# Pairing a nanobody loop with a target strand

A lone phenylalanine is the only aromatic residue in the site explored here, where a beta strand runs beside helices and a short loop. The target is a halobacterial output domain-containing protein from Halomicrobium zhouii, or possibly one domain of it, and the binder is a 118-residue nanobody. Every structure and binding effect here is computed; none is measured.

The target sequence: MLHTQPMERPVDRVLAAVAAAEETDLLSLQPPLGDVVDADALNALVSGSQDRAGADVTVQFTYRGHDVTVGPDGDVELQ

The starting nanobody: QVQLVESGGGLVRPGGSLRLSCAASGSIFRDFNLGWYRQAPGKQRELVARITSGGSTNYADSVKGRFTISRDNAKNAVYLQMNSLKPEDTAVYYCNADNNLPVIISYWGQGTQVTVSS

Co-folded model of the target and the binder:
Amino acid sequence: MLHTQPMERPVDRVLAAVAAAEETDLLSLQPPLGDVVDADALNALVSGSQDRAGADVTVQFTYRGHDVTVGPDGDVELQ
Amino acid sequence: QVQLVESGGGLVRPGGSLRLSCAASGSIFRDFNLGWYRQAPGKQRELVARITSGGSTNYADSVKGRFTISRDNAKNAVYLQMNSLKPEDTAVYYCNADNNLPVIISYWGQGTQVTVSS
Repeated sequence: MLHTQPMERPVDRVLAAVAAAEETDLLSLQPPLGDVVDADALNALVSGSQDRAGADVTVQFTYRGHDVTVGPDGDVELQ
Repeated sequence: QVQLVESGGGLVRPGGSLRLSCAASGSIFRDFNLGWYRQAPGKQRELVARITSGGSTNYADSVKGRFTISRDNAKNAVYLQMNSLKPEDTAVYYCNADNNLPVIISYWGQGTQVTVSS
């Protein structure tokens, strides 16, 4: 394959949304999102999105002063 | 993985009663906060009732005195007793469970329809 598009991870979607909202560079965002969102939260997002028999899942947390909501389809909302 | 299954919805006349049930499978249920939300056509989903892991309850103003939420941790179940039903209570009712931590993971059922009509 001449190129591969990396799988869009929930972490990457959140960072992109926050960087856009703050009009800043992704590399300047601290702390790392991984310090805020643990593996259980990430697994819940993946399981809900990929398992039609499972419950729909949302994940909510505060990051850099934003109230972040990640829905079952991976959509990110900031407040 | 957590699965939530609602039951007890249906068609009822104004002034009638229904009891909704939600059964959870998977993770430990007793440490979760549980709730019922509803969504009518063309409206945003709204909180109806919530019961914390410690047993404290909160209700939307529109249902206070008419609806009662309860939980049975031994059966991994949450219930909504709905009395004195009104046409404005017509909605899809969703069961919800969350872990009430700084990172909130919320699980939702598929919903059960409640229709209050003559």

Numbering runs sequentially along each chain, without an antibody scheme. In the starting model, the nanobody's third binding loop, CDR3, and the framework just after it lie along the target strand. Binder I104, S106 and W108 make backbone hydrogen bonds with target Q60, T58 and D56, respectively. Each mutant is built on the running best, initially this design.

## The side chains along CDR3

If the binder swap I105M is made, does binding suffer? Yes, it is predicted to. The isoleucine rests against target A41 and A44, while the methionine mutant has no reliably modelled position on the target. A longer, more flexible chain may fit this surface less well, so isoleucine stays.

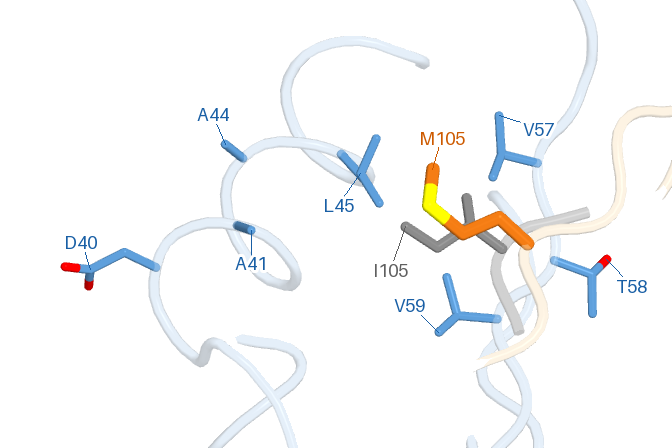
Binder swap I105M, with the old side chain in gray, the new one in orange and target residues, including A41, A44 and L45, in blue. Throughout, dashed lines are the polar contacts of just the one model drawn; the text follows the consensus of the predictions, so the two can differ.

Would a mutant with I104L and Y107F beat the running best? Most likely, yes, by a large predicted margin. Binder L104 keeps the backbone bond to target Q60 and now also packs against that residue. Binder F107 covers target A55 and V57 as tyrosine does, and binder V103 gains contact with target V37.

Leucine branches farther from the backbone, which may help it lie along the glutamine, and losing tyrosine's hydroxyl may suit a nonpolar patch. The credit cannot be divided, and both swaps carry forward.

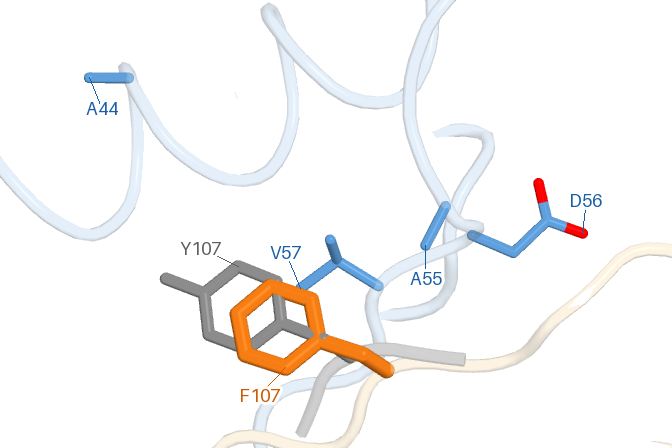
Y107F beside target A44, A55, D56 and V57.

Is L104I with F107R likely to strengthen binding? No, predicted binding is far weaker. The leucine's contact with target Q60 and the ring's contacts with target A55 and V57 give way to an uncertain pose. The starting design accommodates isoleucine, so the likelier trouble is arginine's charge on a nonpolar patch.

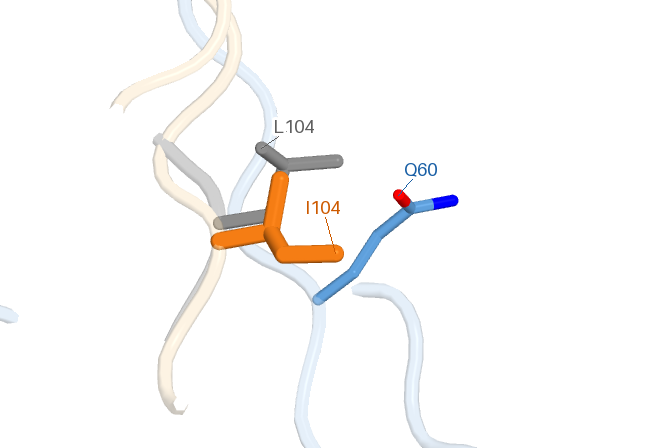
L104I beside target Q60.

Might L104F with F107L be expected to bind more poorly? Yes, poorer binding is expected. Binder F104 preserves both the backbone bond and the packing with target Q60. Binder L107 still touches target V57 but loses A55, perhaps because leucine cannot span the patch as a ring does. A new contact between binder Q1 and target G48 does not compensate.

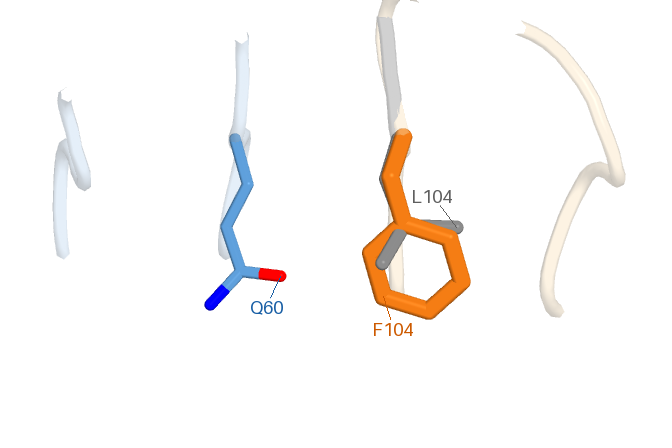
L104F next to target Q60.

If L104V and F107W are made together, does binding suffer? Yes, the predicted loss is large. Valine keeps the backbone bond to target Q60 but no longer packs against it, and tryptophan touches target A55 while losing V57. One side chain may be too short and the other too bulky to sit properly.

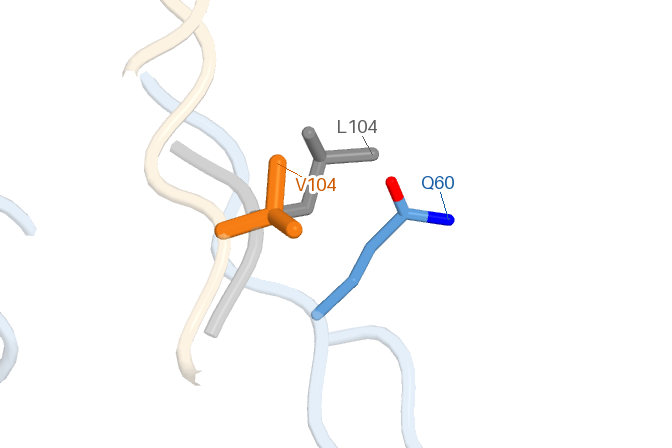
L104V alongside target Q60.

Would F107V alone beat the running best? Probably not; it is predicted to fall far short. Phenylalanine bridges target A55 and V57, and with valine the nanobody cannot be placed with confidence. Being hydrophobic is apparently not enough here without the reach to cover both residues.

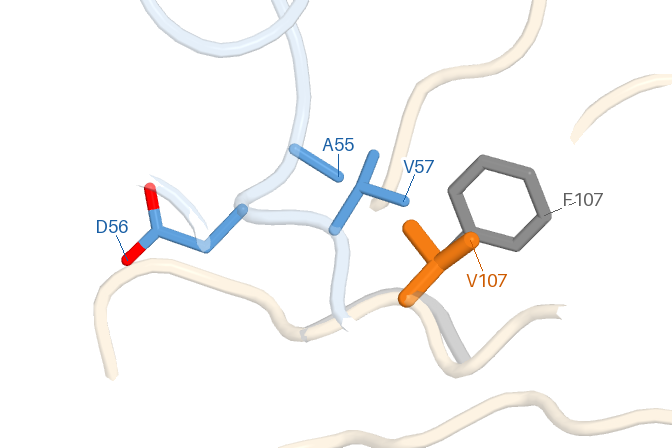
F107V laid onto the earlier design's pose, with target A55, D56 and V57.

Is S106R combined with F107V likely to strengthen binding? No, it is computed to weaken it sharply. The running best has a backbone bond from binder S106 to target T58 and a ring over target A55 and V57, but this mutant has no dependable pose. F107V does much the same alone, so arginine's own effect is unclear.

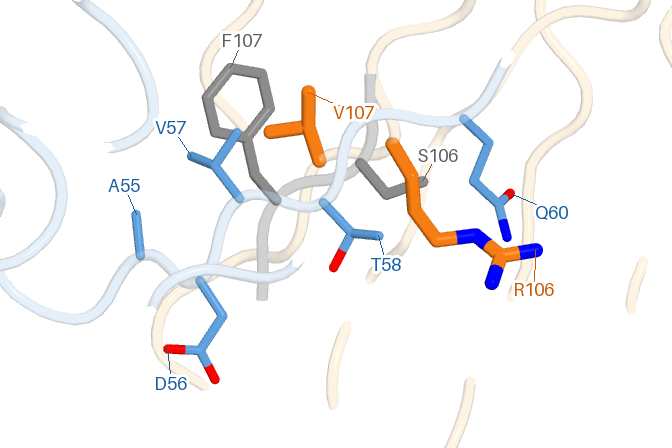
S106R and F107V near target A55, V57, T58 and Q60.

Might V103D with I105S be expected to bind more poorly? Yes, much poorer binding is expected. In the running best, binder V103 nestles against target V37 and F61, and binder I105 now meets target L45 and V59. The mutant yields no convincing complex, plausibly because a charge and a small polar group replace the carbon surfaces that cover those greasy residues.

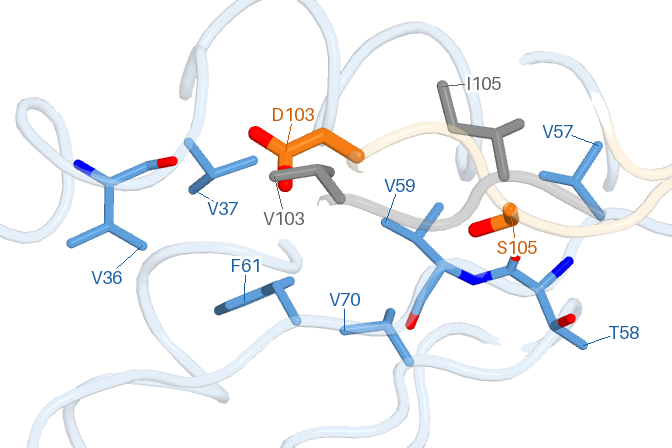
V103D and I105S overlaid on the earlier pose, with target residues including V37, V59 and F61.

If P102V and L104D are made, does binding suffer? Yes, severely, according to the prediction. Binder P102 only grazes target Q60 and F61, while binder L104 lies against that glutamine. After the swaps, the pose is unresolved. Aspartate is short, charged and a poor strand former, which could explain this, though losing proline may also matter.

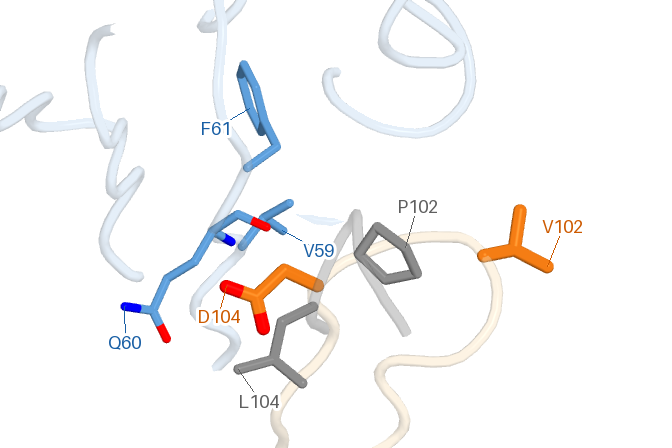
L104D and P102V laid onto the earlier pose, beside target V59, Q60 and F61.

Would L104F with I105S outdo the running best? Probably not; its computed binding is far weaker. Contacts from binder L104 to target Q60, and from binder I105 to target L45 and V59, give way to an unreliable placement. The earlier L104F mutant keeps a defined pose, so suspicion falls on serine, although I105S is not tested alone.

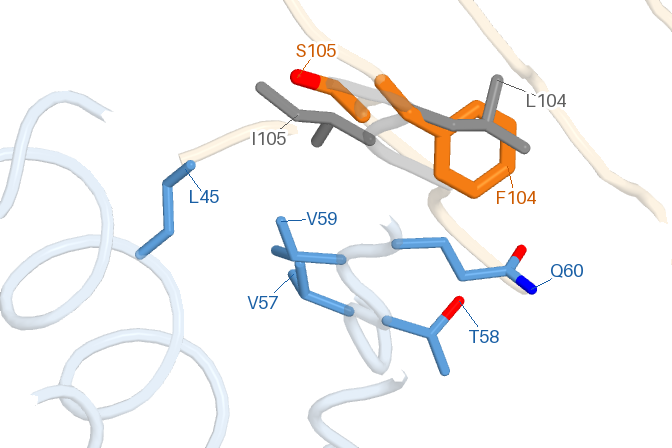
L104F and I105S overlaid on the earlier pose, with target residues including L45, V59 and Q60.

## CDR1, the approach to the strand and its neighbors

Is F32W with L101G likely to strengthen binding? Yes, the prediction improves. Neither binder position, 32 in CDR1 or 101 in CDR3, touches the target consistently before or after, so contacts do not explain the gain. An effect on loop shape is possible. Both swaps join the running best.

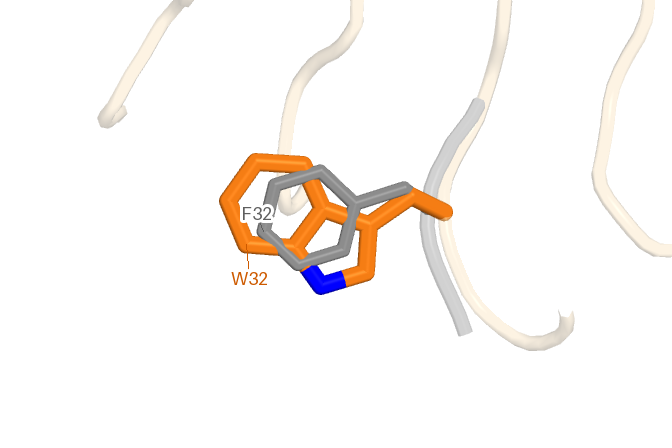
F32W, with no target residue close enough to be drawn.

Might P102V with V103Y be expected to bind more poorly? Yes, a large drop is expected. The proline only brushes the target, but binder V103 fits against target V37 and F61, and the mutant has no trustworthy pose. Tyrosine may be too large for that spot, though the proline swap could share the blame.

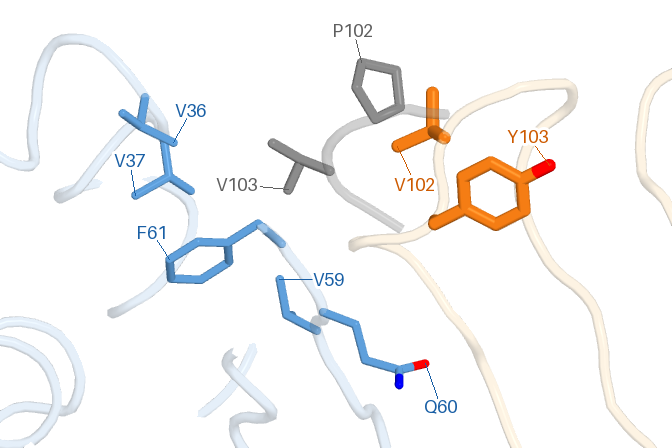
V103Y and P102V laid onto the earlier pose, near target V36, V37, Q60 and F61.

If L104W and F107H are made, does binding suffer? Yes, modelled binding falls steeply. With no clear pose, the old contacts with target Q60, A55 and V57 can no longer be traced. Histidine offers a smaller, more polar ring to a nonpolar patch, and tryptophan adds considerable bulk beside the glutamine. Either could be responsible.

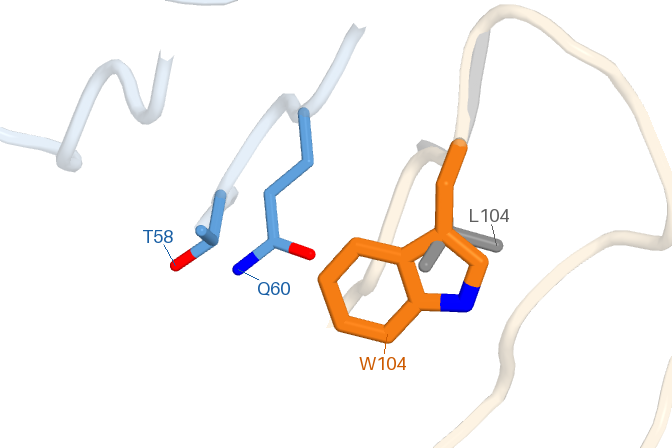
L104W beside target T58 and Q60.

Would P102R beat the running best? Most likely, yes; it is predicted to bind better. Arginine, like proline, only skims target Q60 and F61, so no new contact accounts for this. The target is rich in acidic residues and may attract the positive charge from a distance, or removing proline may relax the backbone. P102R carries forward.

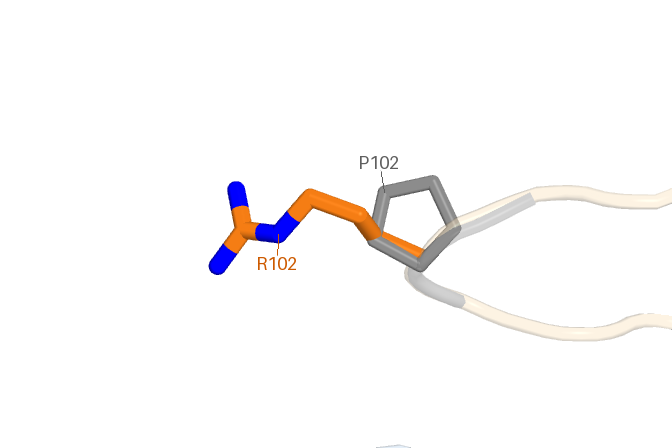
P102R, with no target residue near enough to be drawn.

## Across from target T58 and Q60

Is L104A likely to strengthen binding? No, it is predicted to weaken it greatly. Alanine retains the backbone bond to target Q60, but the packing against that residue disappears and the nanobody shifts. This single swap suggests that leucine's side chain helps hold the paired strands in place.

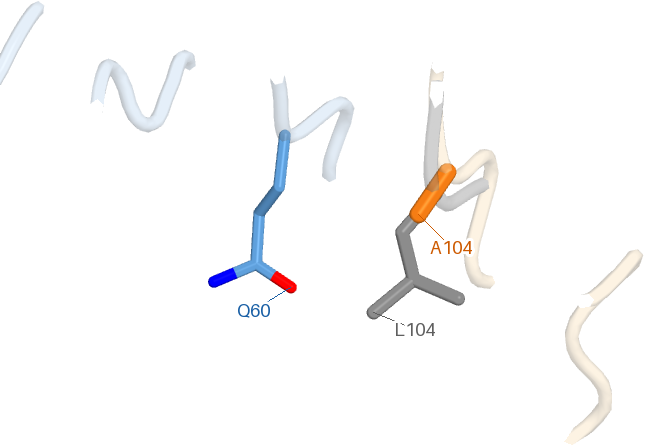
L104A next to target Q60.

Might S106V be expected to bind more poorly? Yes, weaker binding is expected. Serine and valine make the same backbone bond with target T58, so the contacts leave the loss unexplained. A small polar side chain may simply sit more comfortably here than a branched, greasy one.

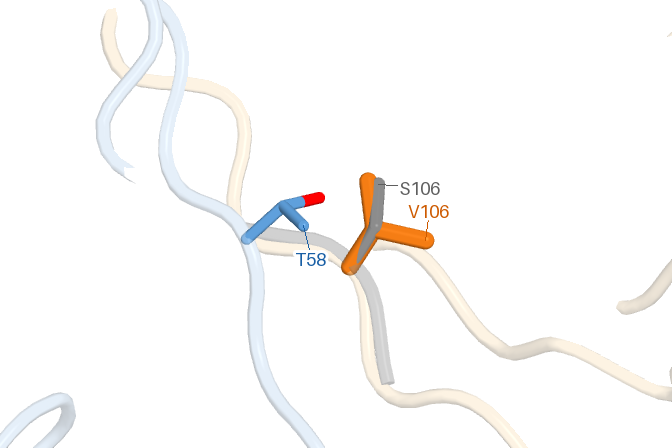
S106V beside target T58.

If R102K and L104Y are made, does binding suffer? Yes, predicted binding declines. Lysine keeps the positive charge and the glancing contact with target Q60 and F61, and tyrosine keeps leucine's bond and packing with target Q60. Farther along, binder Q3 gains packing against target A53, but binder W108 loses its packing with target D56 and its hydrogen bond to target T58. Those losses may explain the decline, though neither swap can be singled out.

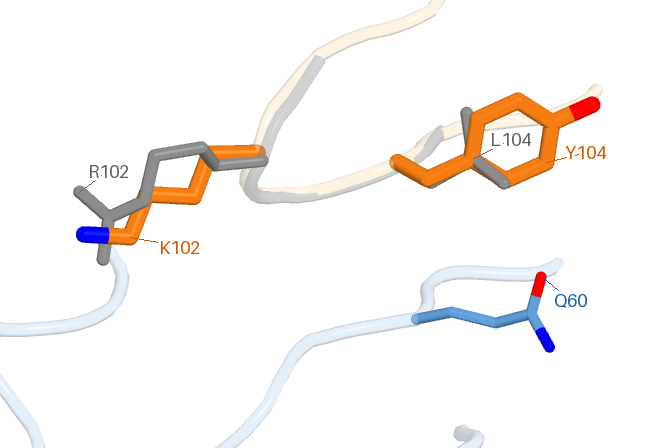
L104Y and R102K with target Q60.

Would I105T with S106T beat the running best? Probably not; the prediction puts it far behind. At this stage binder I105 leans on target L45 and binder S106 pairs with target T58, whereas the mutant's position is uncertain. Threonine generally suits strands, so the cost may come from shrinking the hydrophobic surface at 105, adding a branch at 106, or both.

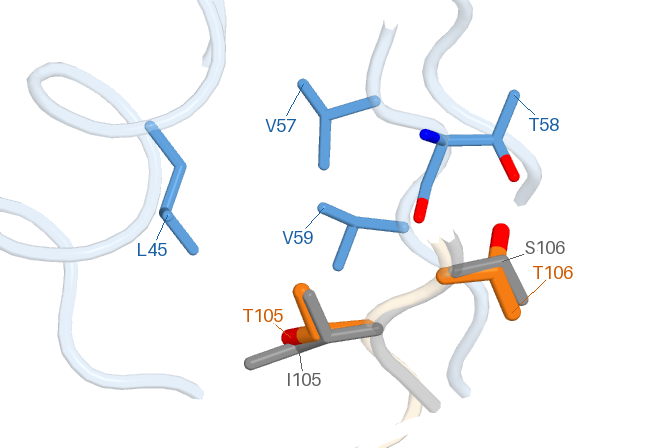
I105T and S106T overlaid on the earlier pose, with target L45, V57, T58 and V59.

## The whole interface

The best design overall carries F32W, L101G, P102R, I104L and Y107F, and is predicted to bind far better than the start.

Its sequence: QVQLVESGGGLVRPGGSLRLSCAASGSIFRDWNLGWYRQAPGKQRELVARITSGGSTNYADSVKGRFTISRDNAKNAVYLQMNSLKPEDTAVYYCNADNNGRVLISFWGQGTQVTVSS

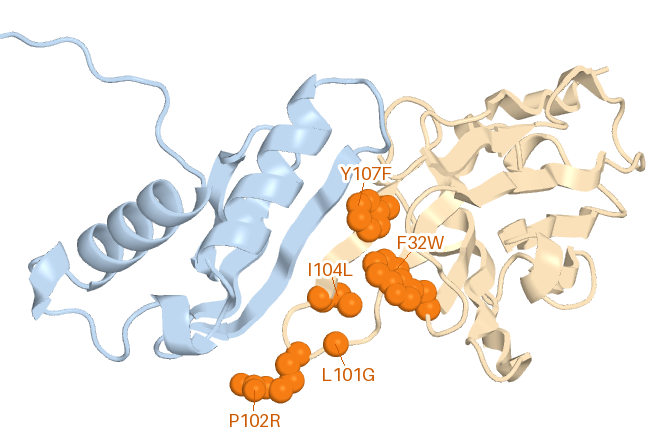
The final complex, with the target in pale blue, the binder in pale orange and side chains that differ from the start as orange spheres.

The predictions favor a binder that pairs with the target strand, with backbone bonds from binder positions 104, 106 and 108 to target Q60, T58 and D56. Binder V2 and Q3 add hydrogen bonds to the target loop at A55 and A53.

Along that strand, they favor compact hydrophobic side chains: valine at 103 against target V37 and F61, leucine at 104 along target Q60, and isoleucine at 105 against target L45. Serine is preferred at 106 and phenylalanine at 107, spanning target A55 and V57, with binder W108 keeping its contacts to target D56 and T58. Away from the core, arginine at 102 and the pairing of tryptophan at 32 with glycine at 101 help for less certain reasons.

The predictions argue most directly against shrinking positions 104 or 107, and against methionine at 105 or valine at 106. Paired swaps also suggest avoiding charged, polar or oversized replacements for the binder's hydrophobic residues at 103, 104, 105 and 107.